Fitting a nanobody to the helices of RaiA

An acidic helical surface poses an awkward problem for a binder. Its carboxylates invite salt bridges, but they are already well solvated, and covering one without supplying a partner costs energy. The target here was RaiA, a ribosome-associated translation inhibitor from Pseudomonadaceae, at a site where glutamates and aspartates mingle with small residues and a few basic ones. Every structure and binding outcome below was computed, not measured.

The target sequence: MQILVNSNHSVDVTSSLEEHVKATVESELERFDDQLTRVEVHLNDENSGKSGPQDKRCQMEARVKGHEPISTSHKADSLNLAIDGCAEKLSHALAHALDKKLNHH

The starting nanobody: QVQLVETGGGLVQAGGSLRLSCVASGGNFRINHMGWFRQAPGKERDFVAGIIYKRGRTYYQDSVKGRFTISRDNAKNTVYLQMNSLKPEDTAVYYCKAVVRGRGGGYGSSRVWGRGTLVTVSS

Computed backbone of the complex, before any changes:
């Protein structure tokens, strides 16, 4: 699968962040690799580092062969935590959507 | 419960080397992937390097490529970070992270962190 990392202007996507996204998505979704063409990841910082509840947000959209795309999102105190939570949610959503095919293999 | 123990941190001169080790133990689990993060004072915890267990593929942030090498010993559930050509900018607490699954198959993945090991690089 291809992994694309994007952000709005509020997040500087460093190599540290991009490599963390790629490692996380590849490992969490590897059992679906044959069914996915790409995963698009969108990172946002809705408060730009200001006080208050953290609004680091990660959205992920998986492009599934023969199916509509599947998307999840997660907010957390840091981008690293948002990425982790979002990937876990996406893995569960893919499993739910594709369980019949996976259970027979 | 799965626990991670880091060793190998310490004080080293710029240009020197250190090797970090992280051993995963406790309970019945399979490792999905492991990696290293670091946190310098006043900064967020940054990804440094990772390794995916199934294919052995490695990931590195740009500032450490060519200087750091992540490797694993599957038999010991251990990951290593060989750090060469160290710079003062590498000074941080280094944390091991693992994503694991239970052997029961019905459990989702869990994320586990070590306590960290301090690396100080003097100029």
């Amino acid at each position: 699968m291809q992994i694309l990392v994007n952000s709005n202007h509020s997040v500087d996507v460093t190599s540290s962040l991009e490599e963390h996204v790629k490692a996380t998505v590849e490992s969490e979704l590897e059992r679906f690799d044959d069914q996915l063409t790409r995963v698009e990841v969108h990172l946002n910082d809705e408060n730009s580092g200001k006080s208050g509840p953290q609004d680091k947000r990660c959205q992920m959209e998986a492009r599934v062969k023969g199916h509509e795309p599947i998307s999840t999102s997660h907010k957390a105190d840091s981008l690293n935590l948002a990425i982790d939570g979002c990937a876990e949610k996406l893995s569960h959503a893919l499993a739910h959507a594709l369980d019949k095919k996976l259970n027979h293999h | 419960q799965v626990q991670l123990v880091e060793t190998g941190g310490g004080l080293v001169q710029a240009g020197g080397s250190l090797r970090l080790s992280c051993v995963a133990s406790g309970g019945n689990f399979r490792i999905n992937h492991m990696g290293w993060f670091r946190q310098a004072p006043g900064k967020e915890r940054d990804f440094v390097a990772g390794i995916i267990y199934k294919r052995g593929r490695t990931y590195y942030q740009d500032s450490v490529k060519g200087r750091f090498t992540i490797s694993r010993d599957n038999a010991k559930n251990t990951v290593y970070l060989q750090m060469n050509s160290l710079k003062p900018e590498d000074t941080a607490v280094y944390y091991c992270k693992a994503v694991v699954r239970g052997r029961g198959g019905g459990y989702g993945s869990s994320r586990v962190w070590g306590r960290g090991t301090l690396v100080t690089v003097s100029s």

Numbering runs sequentially along each chain, with no antibody scheme, and mutations always belong to the binder. In the starting model, the nanobody's framework lay against the target's S15, S16, E19 and H20. CDR1 and CDR2 covered the target from K22 to E30, while CDR3 reached its E28, D84 and E88. A script chose the mutations, making each mutant from the best design so far.

The interface after H33Y in CDR1 and Y59N in CDR2 was predicted to be far less stable. H33 had hydrogen-bonded to the target's S27, and Y59 had rested on its K22 and A23 while bonding to E26. The nanobody now adopted a different pose, with Y33 against the target's E30 and N59 just grazing R31. Either mutation could have displaced it, and neither was kept.

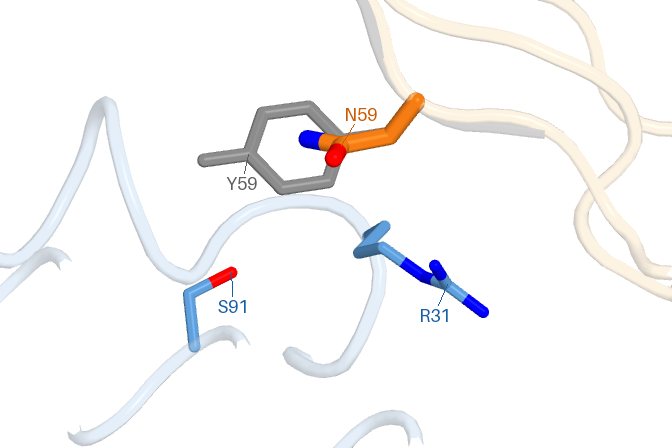
Y59N near the target's R31 and S91, with the old binder laid onto the new pose, the old side chain in gray, the new in orange and target residues in blue. Throughout, dashed lines are the polar contacts of just the one model drawn; some don't hold up in repeat predictions, and the text doesn't count them.

Together, I52V and K54R in CDR2 and G108R and R111Y in CDR3 seemed favorable to predicted binding. V52 and R54 kept their predecessors' packing, and R108 reached the target's H92, which glycine had hardly met. Y111 gave up salt bridges to the target's E28, D84 and E88, but hydrogen-bonded to E28 and still lay against D84. Charge pairing was apparently not the only way to cover that acidic patch. No single mutation could claim the gain, and all four were carried forward.

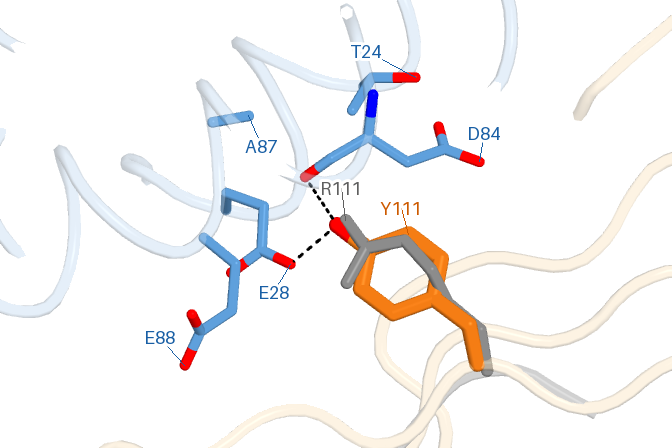
R111Y beside the target's T24, E28, D84, A87 and E88.

Following R54I, Y107K, R108V and Y111R, modelled binding was reduced. Arginine at 111 recovered its salt bridges, and I54 and V108 still touched the target's E30 and H92. However, K107 lost the tyrosine's packing on the target's R31 and A95, and binder residues R101 and S109 lost hydrogen bonds to E28. The restored salt bridges evidently could not carry this combination, which was dropped.

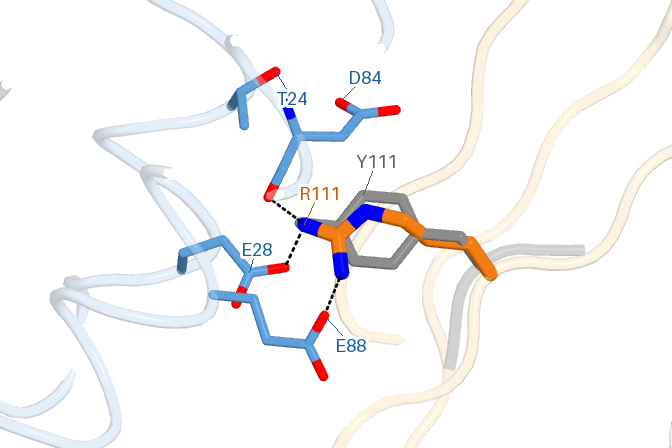
Y111R among the target's T24, E28, D84 and E88.

The Y59N mutant was expected to bind far less tightly than the best design so far. With just this mutation, the nanobody could no longer be placed reliably on the target. The tyrosine had lain across the target's K22 and A23, and asparagine is probably too short and polar to cover a lysine's hydrocarbon stem and an alanine's methyl group. Y59 stayed.

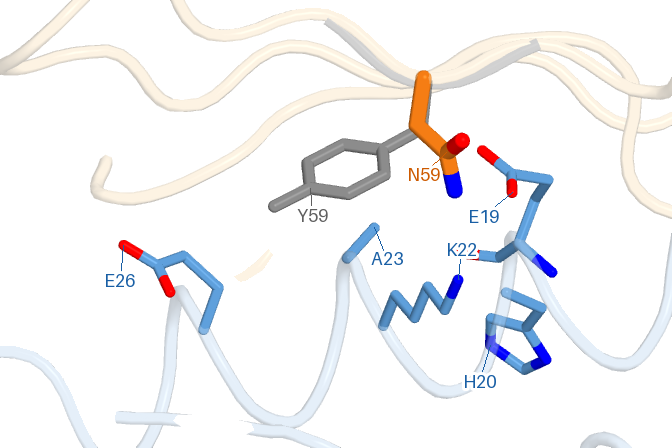
Y59N laid onto the earlier design's pose, by the target's E19, H20, K22, A23 and E26.

Once Y59E and S109Q were made, the predicted grip was much looser, and again no dependable pose emerged. Glutamate removed the ring and would have brought negative charge near the target's E19 and E26. The CDR3 mutation replaced a serine that bonded to the target's E28, though the previous mutant suggested that losing the ring was enough. Both were discarded.

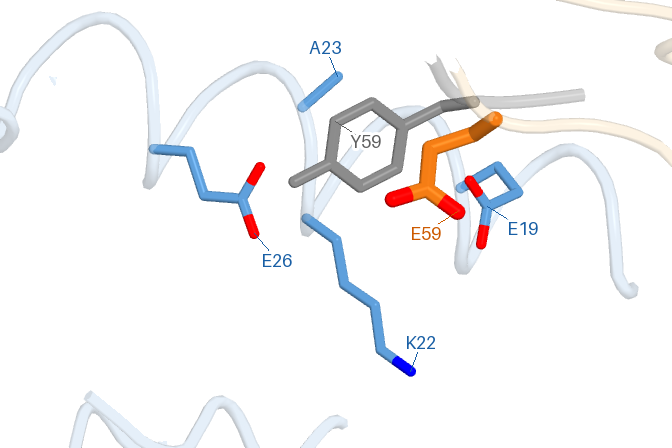
Y59E near the target's E19, K22, A23 and E26.

The interface after N32Q, H33V, Y107G and Y111F was computed to be about as stable as before. Q32 lost a hydrogen bond to the backbone of the target's S27, V33 still touched that serine, and G107 left the target's R31 and A95. F111 could not hydrogen-bond through its side chain but packed on the target's D84 and E88, hinting that the ring mattered more than the hydroxyl. The set was not adopted.

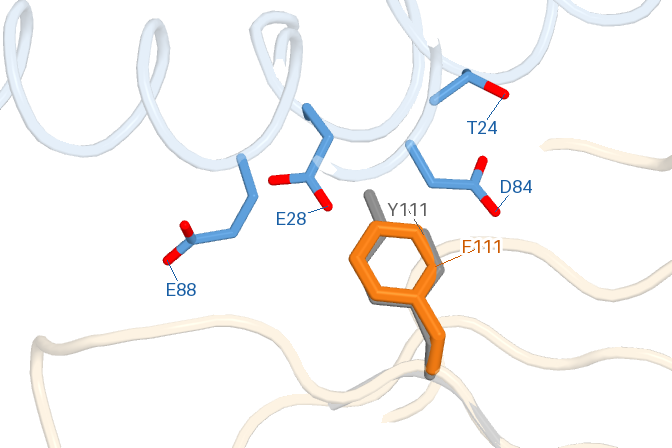
Y111F facing the target's T24, E28, D84 and E88.

On its own, N32L in CDR1 appeared favorable to binding in the prediction. Leucine gave up the bond to the target's S27 backbone and only brushed S27, E28 and E30. Nearby, the binder's R54 gained a hydrogen bond to the backbone of E30, and Y59 regained one to E26. The benefit may have come from how the loops settled, since leucine's own contacts explained little. This became the best design so far.

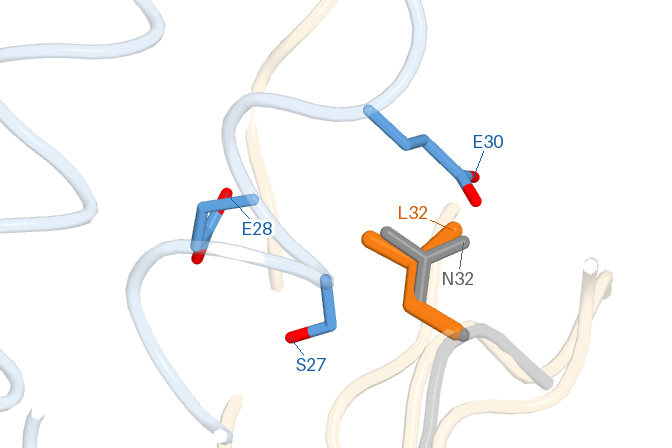
N32L alongside the target's S27, E28 and E30.

Following V52I and R108L, predicted binding fell sharply. V52 had packed on the target's A23, E26 and S27, whereas the larger isoleucine held only E26. Leucine at 108 still lay against the target's H92 but could not keep the salt bridge that arginine had by now formed with E88. A poorer fit, the lost charge or both may have been responsible, and the pair was dropped.

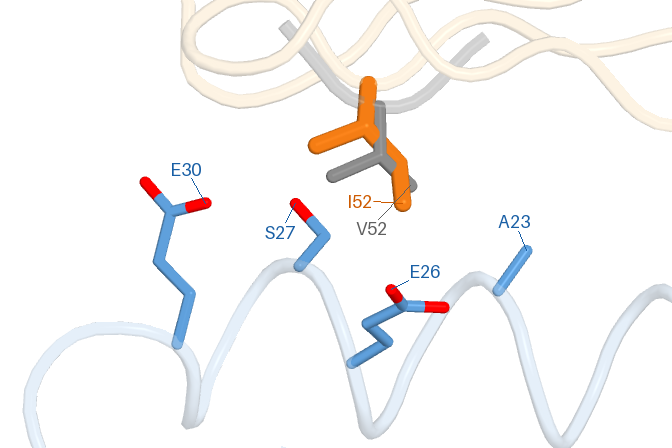
V52I next to the target's A23, E26, S27 and E30.

The mutant with L32I and V99P was expected to bind less tightly. I32 packed on the target's S27, and proline in CDR3 skimmed its E28 much as valine had. Elsewhere, the binder's V52 left A23, R54 lost its bond to E30, and R101 lost one to S91, although other hydrogen bonds appeared. Proline may have constrained the loop, but the contacts did not single out a cause. Neither mutation was retained.

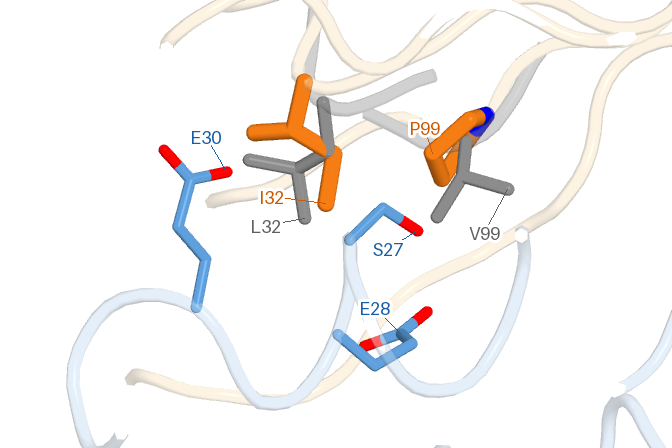
L32I and V99P, with the target's S27, E28 and E30.

Once R103L was made in CDR3, the modelled grip was about as tight as before. Neither side chain touched the target consistently, so this positive charge seemed to add little, even near an acidic surface. The binder's R54 also lost its bond to the target's E30 backbone at no evident cost. R103 was left in place.

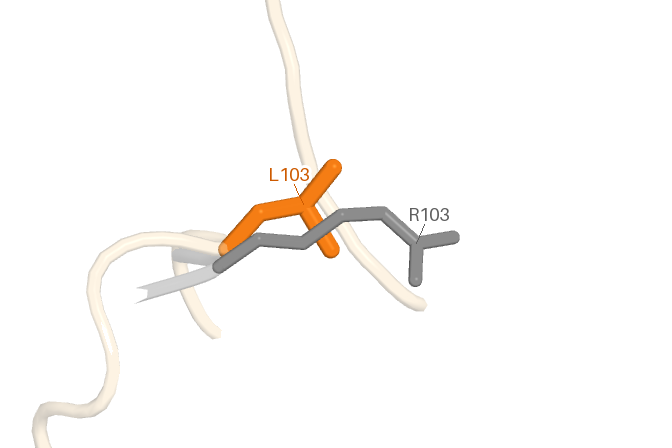
R103L, with no target residue close enough to draw.

The interface after R57F, R101F, Y107L and Y111G was predicted to be far less stable, with no trustworthy pose. R57 had rested on the target's E26, R101 had paired with its E28, and Y107 had reached its R31, A95 and D99. Glycine at 111 also removed the ring covering the target's E28, D84 and E88. So much changed that the loss could not be assigned, and all four were discarded.

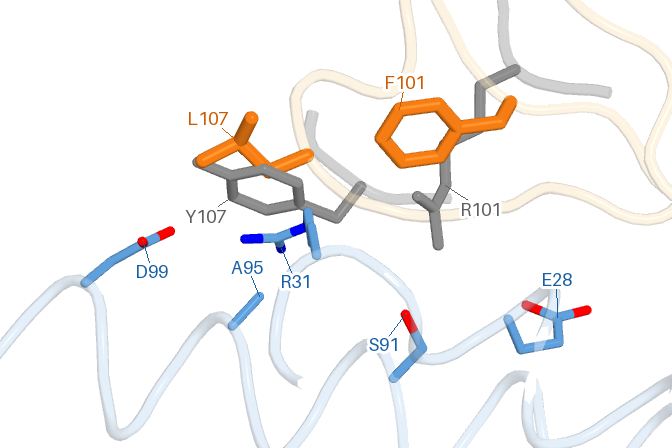
Y107L and R101F near the target's E28, R31, S91, A95 and D99.

The CDR3 pair V99I and Y107G seemed favorable to computed binding. Isoleucine's extra carbon let it pack on the target's E28, which valine had scarcely reached. Glycine surrendered the tyrosine's contacts with the target's A95 and D99, while the binder's F47 gained packing on A23 and R55 on E30. Y107G had already appeared in a neutral set, making I99 a plausible contributor, though it was not tested alone. Both were carried forward.

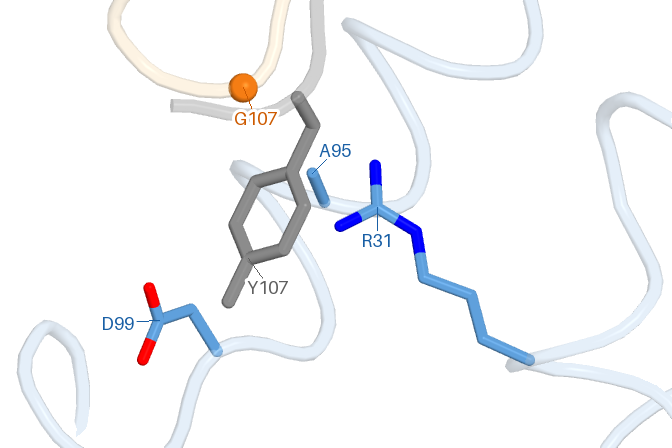
Y107G opposite the target's R31, A95 and D99.

Following Y59I and Y111H, binding was predicted to be greatly reduced. Y59 had spanned the target's E19, K22, A23 and E26, but isoleucine covered only E19 and A23. H111 kept the hydrogen bond to the target's E28 while losing packing on T24 and E28. The binder's F47 also lost its backbone bond to S16. Hydrophobicity alone seemed a poor substitute for a broad ring at 59, although the histidine could have shared the blame. The pair was dropped.

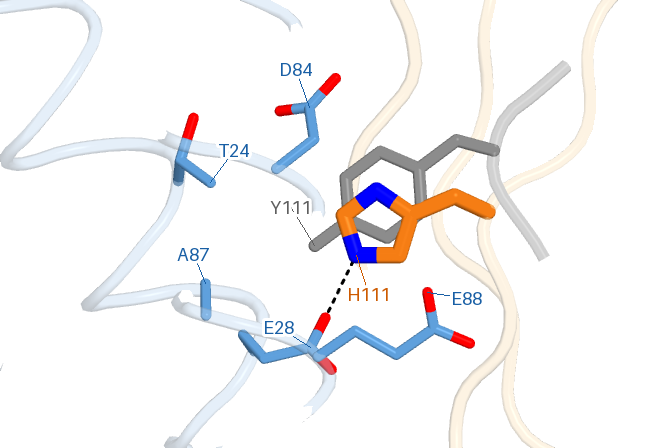
Y111H beside the target's T24, E28, D84, A87 and E88.

The I51V mutant was expected to bind about as well as the best design so far. Both versions of this CDR2 residue made only glancing contact with the target's S27, so trimming a carbon probably left the binding surface much the same. I51 stayed.

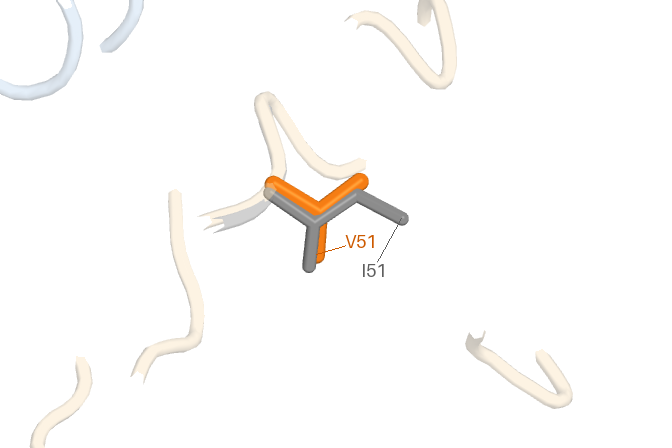
I51V, with no target residue near enough to be shown.

Once R101Y was made, the predicted grip was roughly unchanged. Arginine had formed a salt bridge with the target's E28 but also sat near its positively charged R31. Tyrosine made no lasting contact, so an attraction and a repulsion may have vanished together. The mutation was not adopted.

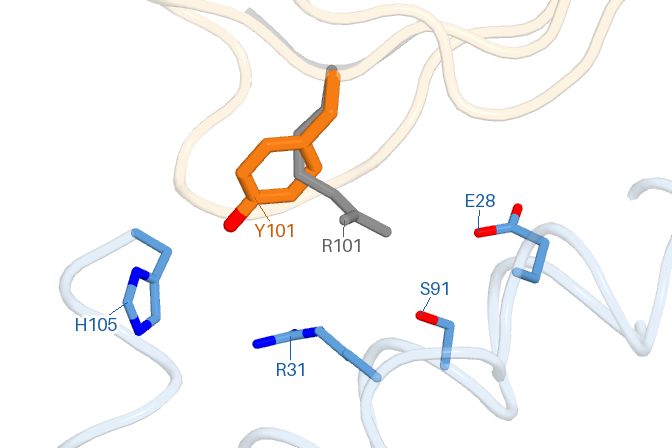
R101Y with the target's E28, R31, S91 and H105.

The interface after K97P and Y111F was computed to be much less stable, and no convincing pose was found. K97, at the base of CDR3, had bonded to the target's H20 and paired with its D84. Proline can do neither and may also have distorted the strand leading into the loop. It was the likelier cause, since phenylalanine at 111 had been tolerated in an earlier set. Neither was kept.

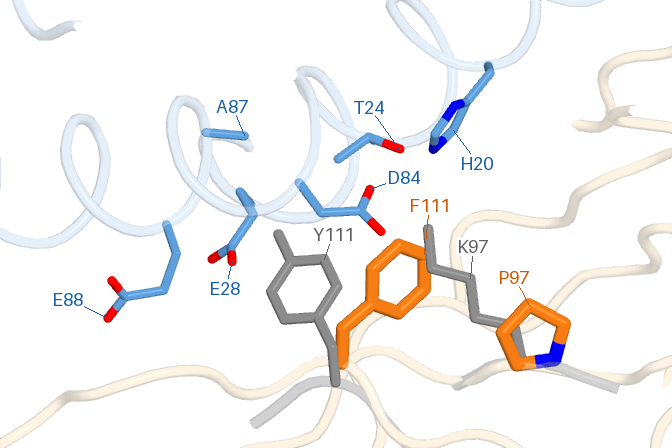
Y111F and K97P laid onto the earlier design's pose, near the target's H20, T24, E28, D84 and E88.

Together, L32F, I51F, K97Q and G107L seemed inconsequential for predicted binding. F32 only brushed the target's S27, F51 had no stable target contact, and L107 leaned on the target's L102. Q97 lost the link to H20 but replaced the salt bridge to the target's D84 with a hydrogen bond, suggesting that a neutral donor could serve there. The best design so far was unchanged.

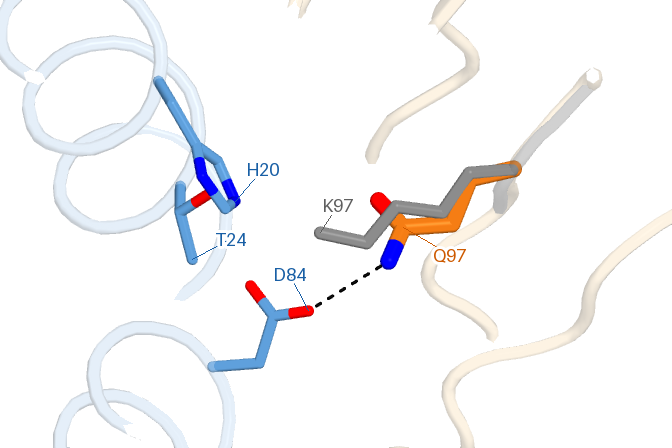
K97Q by the target's H20, T24 and D84.

Following H33Q, R55T, Y59F and Y111H, modelled binding was essentially unaltered. Q33 kept the hydrogen bond to the target's S27 and added one to its A23 backbone, while T55 lost salt bridges to its E30 and D33. F59 still covered the target's K22, A23 and E26 without a hydroxyl, and H111 still bonded to E28. Histidine's tolerance here pointed to Y59I as the main trouble in the earlier pair. This set was not carried forward.

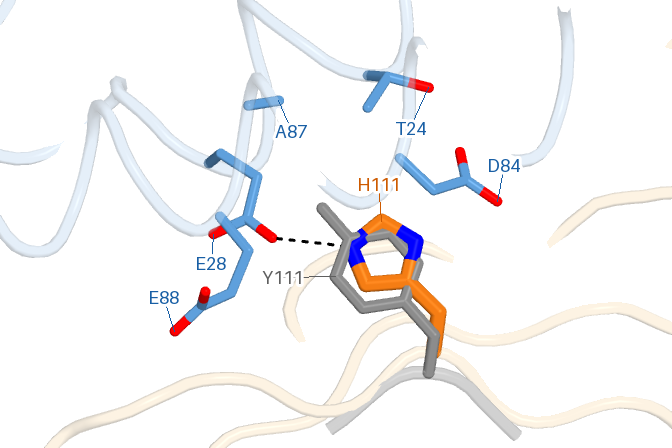
Y111H against the target's T24, E28, D84, A87 and E88.

The best design overall carried N32L, I52V, K54R, V99I, Y107G, G108R and R111Y. It was predicted to bind far better than the starting nanobody, through a confidently modelled interface.

Its sequence: QVQLVETGGGLVQAGGSLRLSCVASGGNFRILHMGWFRQAPGKERDFVAGIVYRRGRTYYQDSVKGRFTISRDNAKNTVYLQMNSLKPEDTAVYYCKAIVRGRGGGGRSSYVWGRGTLVTVSS

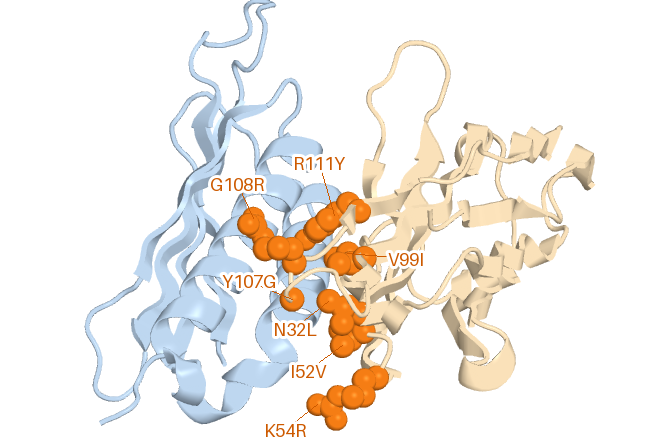
The final complex, with the target in pale blue, the binder in pale orange and side chains that differ from the start as orange spheres.

Above all, the predictions favored an aromatic ring at binder position 59, lying over the target's K22, A23 and E26. They also favored a ring at 111 against the target's acidic E28, D84 and E88, with tyrosine in the best design and phenylalanine or histidine tolerated in some combinations. Position 97 suited a long hydrogen-bond donor facing the target's D84. Leucine at 32 helped on its own, whereas valine at 52, isoleucine at 99 and arginine at 108 were supported only as parts of sets. The framework's F37, R45, F47, Y60, Q61 and D62 also held the target, but were never varied.

The predictions argued against replacing the ring at 59 with a small polar, acidic or aliphatic side chain, and cautioned against proline at 97 or 99 and glycine at 111, each seen only with other mutations. Positions 51, 101 and 103 accepted the single changes tried. For all its acidity, this site seemed to favor well-placed rings and a few well-placed polar partners over positive charge for its own sake.